Interviewer: The binder covers a surface of strands and adjoining loops on the Veg protein from Bacillota, where hydrophobic and charged side chains mingle.

The target is: MGDNNILKQIKSDLDSFVGQEVKLKANQGRRKIIERQGVLESTYPKVFVVKVEGNQTPRRMSYSYADVLTETVEIEIKKNQMKIGCITV

The starting antibody Fv is: VH: QVQLVQSGAEVKKPGASVKVSCKGSGYTSTNPFLHWVRQAPGQRLEWIGEIILNVGAAKYNQKFKGRVTLTVDISASTAYMELSSLRSEDTAVYYCAREAILEKGEAIAIWGQGTLVTVSS VL: DVVMTQSPLSLPVTPGEPASISCRSSQSLDQGFFPSYLNWYLQKPGQSPQLLIYGASNRASGVPDRFSGSGSGTDFTLKISRVEAEDVGVYYCMQDRYFPYTFGQGTKVEIK

Modelled complex:
Amino acid sequence: MGDNNILKQIKSDLDSFVGQEVKLKANQGRRKIIERQGVLESTYPKVFVVKVEGNQTPRRMSYSYADVLTETVEIEIKKNQMKIGCITV
Amino acid sequence: QVQLVQSGAEVKKPGASVKVSCKGSGYTSTNPFLHWVRQAPGQRLEWIGEIILNVGAAKYNQKFKGRVTLTVDISASTAYMELSSLRSEDTAVYYCAREAILEKGEAIAIWGQGTLVTVSS
Amino acid sequence: DVVMTQSPLSLPVTPGEPASISCRSSQSLDQGFFPSYLNWYLQKPGQSPQLLIYGASNRASGVPDRFSGSGSGTDFTLKISRVEAEDVGVYYCMQDRYFPYTFGQGTKVEIK
């Protein structure tokens, strides 16, 4: 119940920023953090899609809201530098 | 080699439903974006919606919202488009089409052979 | 919905001559640092569409280099430097920036 409410809040926050440029940090394990830029393209009930600038090619990537909750991926809105799913002041 | 094989032509009466299948290979996570597009006789191509195959999440052209349902059966490597409350103007060839990862990007690139759906009284 | 407008709608050509097709969108198809969200398809008689150009200017694998795409923003062009008999069919531009994805009316290219 509590985790489901947090996931709904993450989705709700992302819904308001569809179309915005974002920064992504993905934890690939072994202290490897990959930073990418992209655009939050769309949201779905359990996942969202970002079009990311790849090293070689742009790609559409999907992530679950659980990935944001577990910090497997960090997503920040570039315009206002807001990190989604972060509990801060 | 054809990667997407669709079910055969269908003739339906107004008010009925139709379910078109799209069998492919590699319905895994490599590029999971599958689209449905239709073309009425003499008309332009029209996008119906998208399904993310590995999670089953779908997004629809609002023109069809409420009448179209996209689903996938991963174990059978088959995607489905169901269109309900059929009307004569739904007469069209229906395509499934998959995004491909290309040298400099992504685009819808792999098309099924099409399924003619005829709606007549 | 983004309206895609092609010109001309019918294009009779003589083999060996160049051909040019215009596509205009009702909204910009540019976003940030990505290639423009504009693709070109050829639908040969009795066949499914096939991708020719993606990202406004990138040829898909196996597409001959006589096909080229250009443009940005709202104005895009497909050129065929020397039309061959196998190039007949209907050419569609398509935008994939905004849902719903939308196609142009088509340009029918045929040998005169």

How should we read the steps?

Designer: Every structure and binding outcome here is a computational prediction, not a measurement. HC and LC mark the binder's heavy and light chains, each numbered sequentially; unmarked residues are the target's. Each step is compared with the running best, and only favored mutations carry forward.

Interviewer: What about E to K at HC position 106, with Y to F at LC position 101?

Designer: HC E106, in CDR-H3, lies against R59 and R60 and hydrogen-bonds to R60's backbone; LC Y101 grazes E41 and R60. The calculation strongly disfavors the pair. No reliable pose emerges. Lysine may repel the arginines, but neither mutation is isolated.

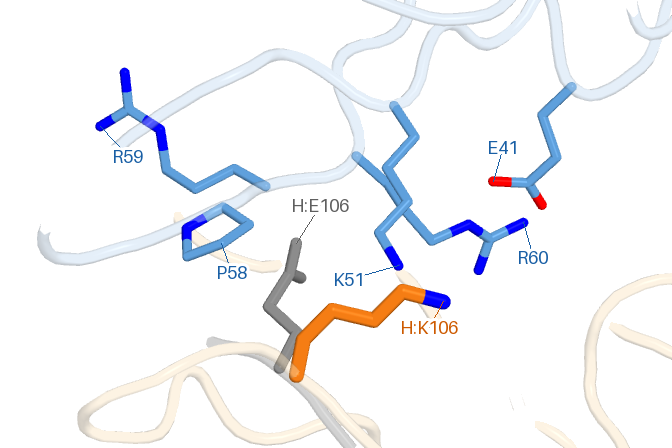
E to K at HC position 106, old side chain gray and new orange, with target E41, K51 and P58 to R60 blue. Throughout, dashed lines are the polar contacts of just the one model drawn; some don't hold up in repeat predictions, and the text doesn't count them.

Interviewer: And A to L at HC position 58?

Designer: This CDR-H2 alanine only brushes Y44. The mutation is predicted to be helpful and joins the running best. Leucine remains peripheral, while HC I101 gains contact with R59, so the benefit may be indirect.

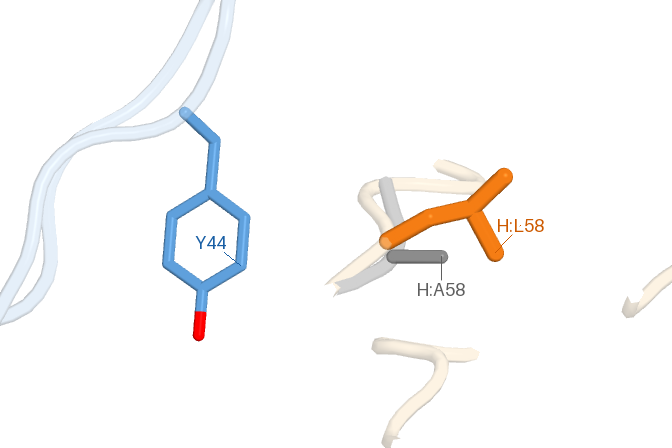
A to L at HC position 58, with Y44.

Interviewer: I to L at HC position 52?

Designer: The isoleucine, also in CDR-H2, rests against Y44. Leucine is disfavored. It still meets Y44, so the contacts leave this unexplained.

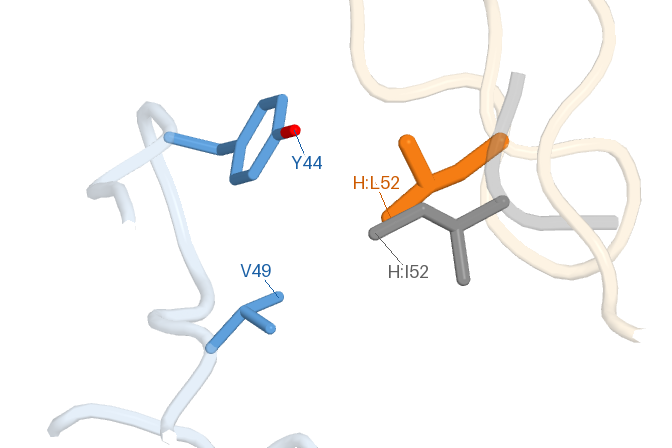
I to L at HC position 52, with Y44 and V49.

Interviewer: F to Y at LC position 99?

Designer: This CDR-L3 phenylalanine leans on S42. Tyrosine is predicted to be harmful, despite new hydrogen bonds to Y44 and R60. Perhaps they don't repay stripping water from its hydroxyl.

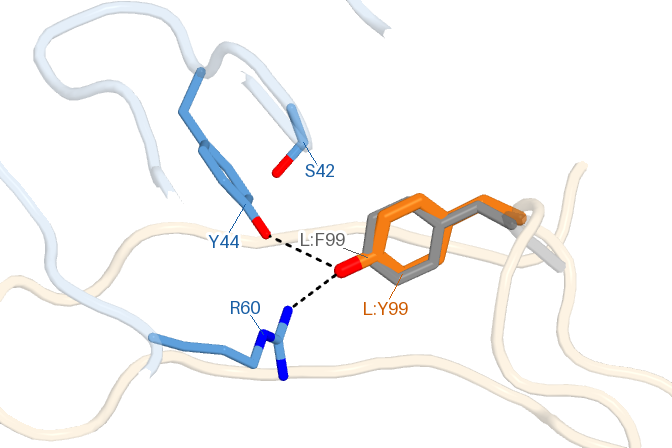
F to Y at LC position 99, with S42, Y44 and R60.

Interviewer: T to D at HC position 30, plus Q to I at LC position 31?

Designer: HC T30 skims R59; LC Q31, in CDR-L1, contacts V39 and hydrogen-bonds to G19's backbone. The calculation favors the pair, and both stay. HC D30 makes a backbone hydrogen bond with R59, HC E106 gains a salt bridge there, and LC I31 keeps V39. Acid near arginine and hydrocarbon beside valine are both plausible contributors.

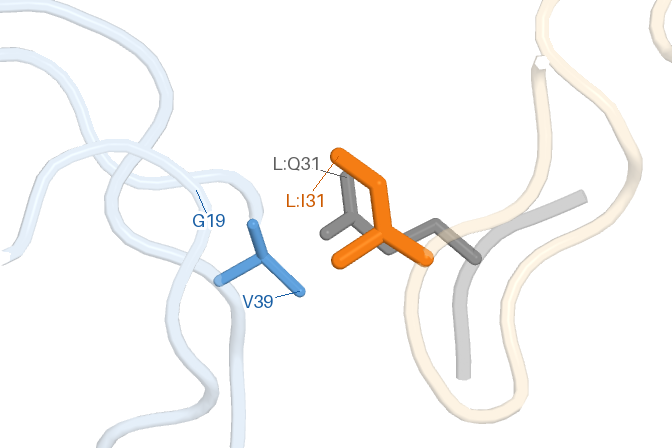
Q to I at LC position 31, with G19 and V39.

Interviewer: F to L at LC position 33, and Y to K at LC position 37?

Designer: In CDR-L1, LC F33 covers Q37 and E53; LC Y37 contacts K51 and hydrogen-bonds to E41. This step is predicted to be very harmful. Leucine retains only E53, and lysine sits near K51, suggesting both lost packing and charge repulsion.

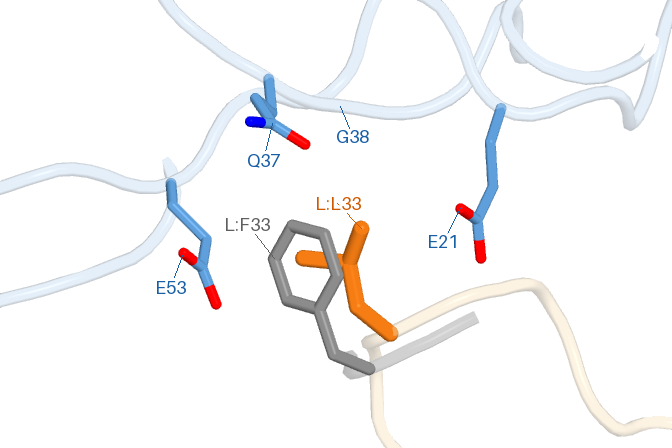
F to L at LC position 33, with E21, Q37, G38 and E53.

Interviewer: N to S at HC position 31, with I to L at LC position 31?

Designer: HC N31 has no lasting target contact, and LC I31 touches V39. Favored by the calculation, the pair enters the running best. Serine stays unengaged, while leucine reaches G19 as well as V39, possibly fitting better. The bonds from HC D30 and HC E106 to R59 disappear, so they seem dispensable.

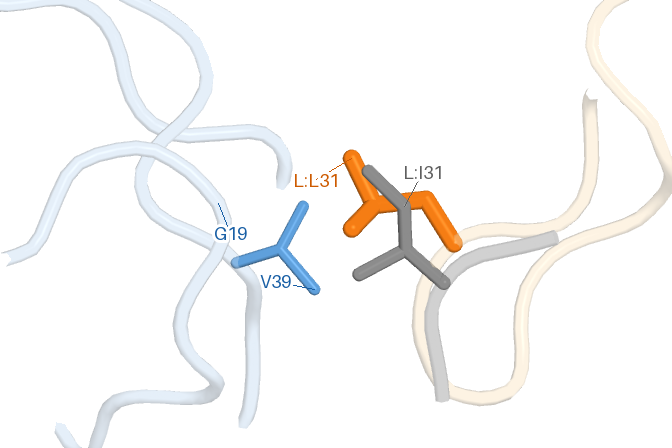
I to L at LC position 31, with G19 and V39.

Interviewer: E to D at HC position 106, and L to N at LC position 31?

Designer: HC E106 holds R60, and LC L31 spans G19 and V39. The combination is disfavored. Aspartate preserves the R60 contacts, but asparagine loses G19, and CDR-H3 loses contacts with T57 and R59. Either the shorter acid or the polar amide could be responsible.

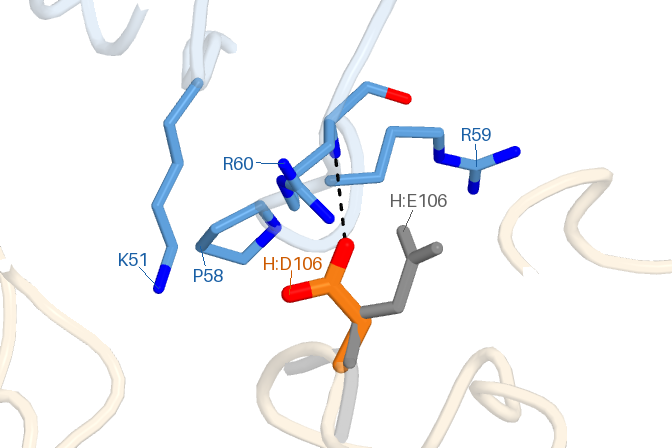
E to D at HC position 106, with K51 and P58 to R60.

Interviewer: E to V at HC position 99, plus L to P at HC position 102?

Designer: Within CDR-H3, HC E99 salt-bridges R60 and HC L102 makes a backbone hydrogen bond with T57. The predicted harm is large. Neither replacement holds a contact, and the pose shifts. Valine lacks the charge and proline lacks a backbone NH, either of which might unseat the loop.

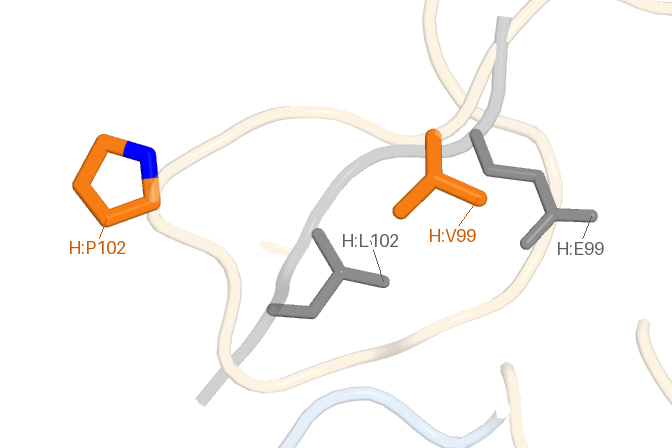
E to V at HC position 99 and L to P at HC position 102, with the old binder overlaid on the new pose.

Interviewer: E to N at HC position 103, and K to I at HC position 104?

Designer: Both are marginal, HC E103 near Q56 and T57, HC K104 near T57 and P58. The pair is predicted to be harmless but no improvement, so the running best stands. Asparagine adds a backbone hydrogen bond with T57 while HC E99 loses packing against R60, perhaps an even trade.

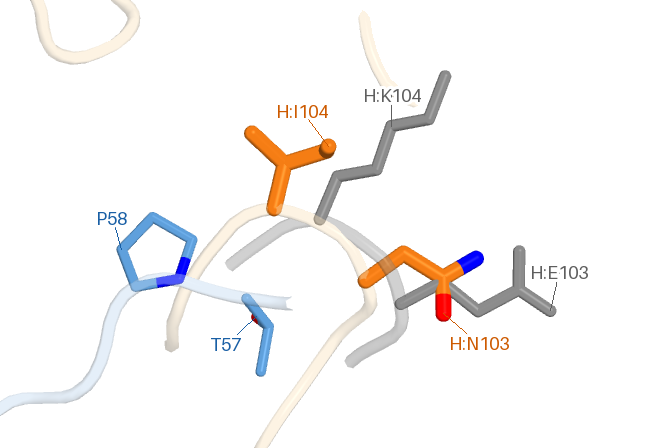
E to N at HC position 103 and K to I at HC position 104, with T57 and P58.

Interviewer: I to E at HC position 52, with I to V at HC position 101?

Designer: These isoleucines sit against Y44 and R59, respectively. The step is heavily disfavored, leaving no dependable pose. Since even leucine is disfavored at HC position 52, that site may need isoleucine's shape, though valine could share the blame.

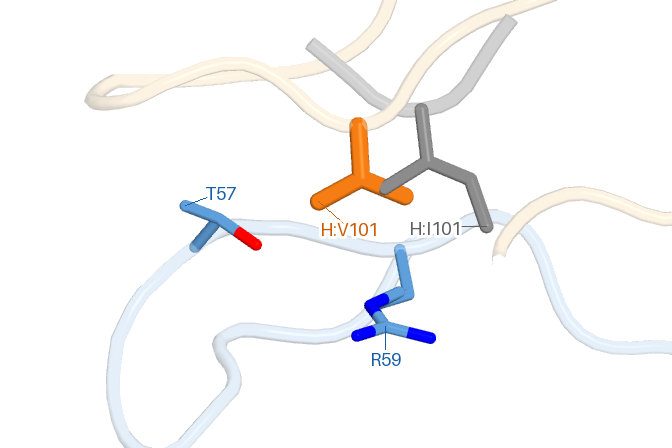
I to V at HC position 101, with T57 and R59.

Interviewer: F to K at LC position 99?

Designer: The ring now lightly touches S42 and Y44. The calculation disfavors lysine. It hydrogen-bonds to Y44 but brings positive charge near R60, which loses its salt bridge to HC E50. Given the tyrosine result, polar groups seem unwelcome here.

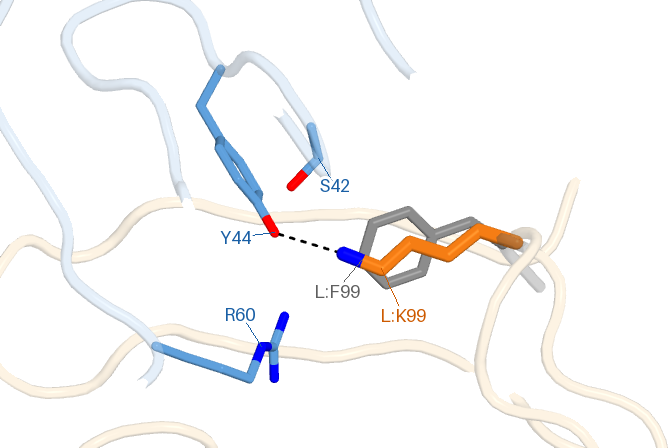
F to K at LC position 99, with S42, Y44 and R60.

Interviewer: E to Y at HC position 50?

Designer: This CDR-H2 glutamate hydrogen-bonds to Y44 and pairs with R60's charge. Tyrosine alone is predicted to be very harmful, and the binder cannot be placed reliably. A bulky neutral ring probably cannot serve both partners.

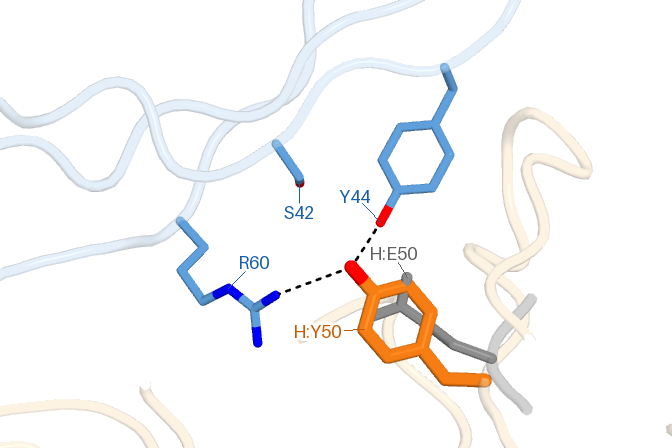
E to Y at HC position 50, with S42, Y44 and R60.

Interviewer: A to T at HC position 57, and F to N at LC position 33?

Designer: HC A57 abuts Y44; LC F33 spreads over E21, Q37, G38 and E53. Together the mutations are strongly disfavored. Threonine keeps Y44, but asparagine scarcely reaches E53, and CDR-H3 loses contacts with T57 and R59. Losing the ring is a plausible cause, though not isolated.

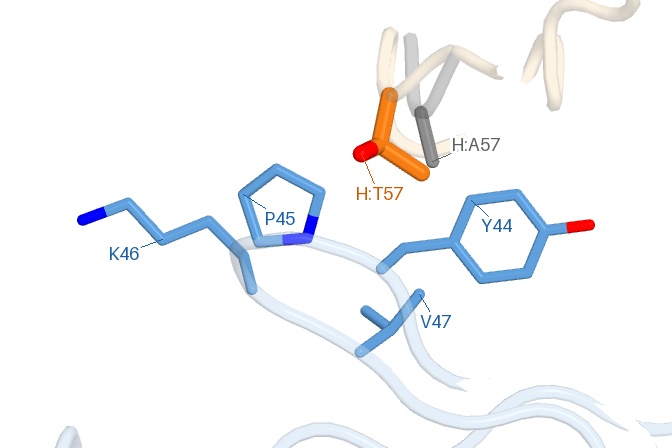
A to T at HC position 57, with Y44 to V47.

Interviewer: F to V at LC position 34, plus F to G at LC position 99?

Designer: LC F34 nestles among G38, V39, K51, V52, E53 and P58, while LC F99 grazes S42 and Y44. The calculation sharply disfavors this. Valine retains only K51, and glycine has no stable contact. Both are probably too small to replace the rings.

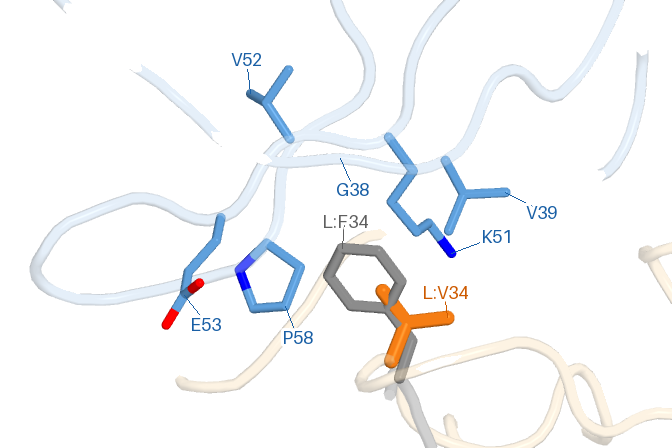
F to V at LC position 34, with G38, V39, K51 to E53 and P58.

Interviewer: F to L at HC position 33, with Y to F at LC position 101?

Designer: HC F33, in CDR-H1, presses on V49 and R60; LC Y101 just reaches R60. The pair is predicted to be very harmful, with no trustworthy pose. Lost aromatic packing may matter, but so may the LC Y101 hydroxyl, since both steps removing it leave the pose uncertain.

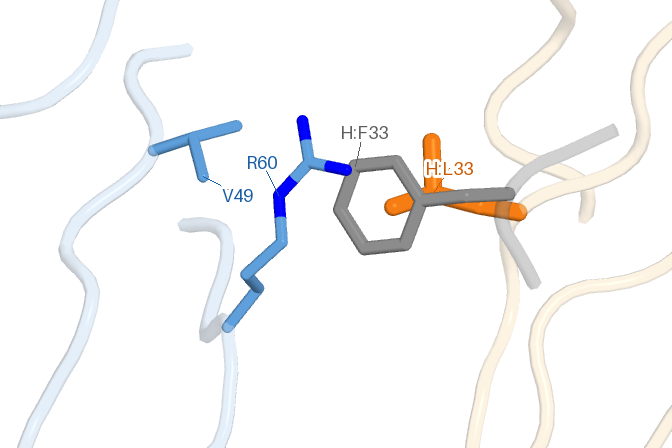
F to L at HC position 33, with V49 and R60.

Interviewer: K to T at HC position 59, and L to Q at HC position 102?

Designer: HC K59 lies along Y44 and hydrogen-bonds to T43's backbone; HC L102 has its backbone bond with T57. This step is disfavored. Glutamine preserves that bond, while threonine keeps Y44 but loses T43, probably for lack of reach.

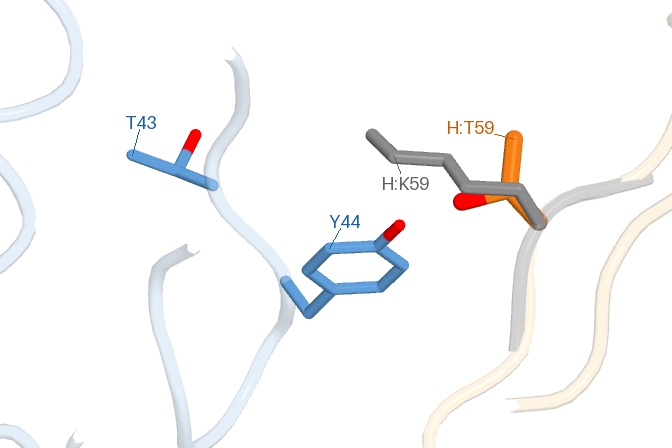
K to T at HC position 59, with T43 and Y44.

Interviewer: Which design comes out best overall?

Designer: The one carrying HC D30, HC S31, HC L58 and LC L31. The calculation strongly favors it over the start, and its interface is confidently predicted.

Its sequence is: VH: QVQLVQSGAEVKKPGASVKVSCKGSGYTSDSPFLHWVRQAPGQRLEWIGEIILNVGALKYNQKFKGRVTLTVDISASTAYMELSSLRSEDTAVYYCAREAILEKGEAIAIWGQGTLVTVSS VL: DVVMTQSPLSLPVTPGEPASISCRSSQSLDLGFFPSYLNWYLQKPGQSPQLLIYGASNRASGVPDRFSGSGSGTDFTLKISRVEAEDVGVYYCMQDRYFPYTFGQGTKVEIK

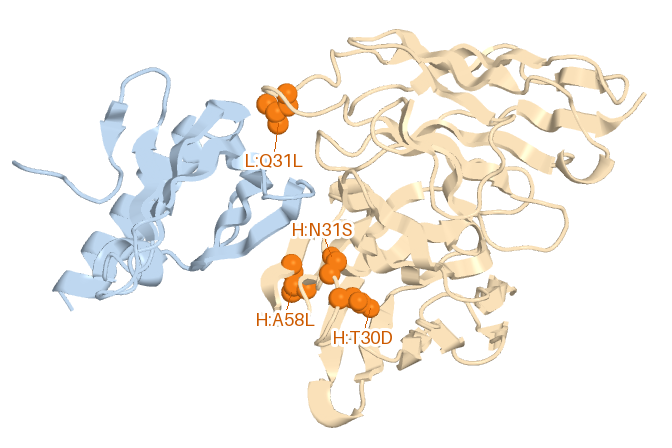
The final complex, target pale blue and binder pale orange, with side chains that differ from the start as orange spheres.

Interviewer: So what does this target want from a binder?

Designer: Around Y44 and R60, the predictions favor glutamate at HC position 50, isoleucine at HC position 52, leucine at HC position 58 and phenylalanine at LC position 99, each supported by single mutations.

Paired mutations argue, less directly, for acidic HC E99 and HC E106 and aromatic HC F33 at R60, long HC K59 reaching T43, and a CDR-H3 backbone able to bond with T57. Across the strands around V39 and K51, they favor hydrophobic LC L31 and the rings of LC F33, LC F34 and LC Y37.

The predictions discourage shrinking those rings or placing positive charge beside K51 or R60, and an added hydrogen bond alone is no assurance of better predicted binding.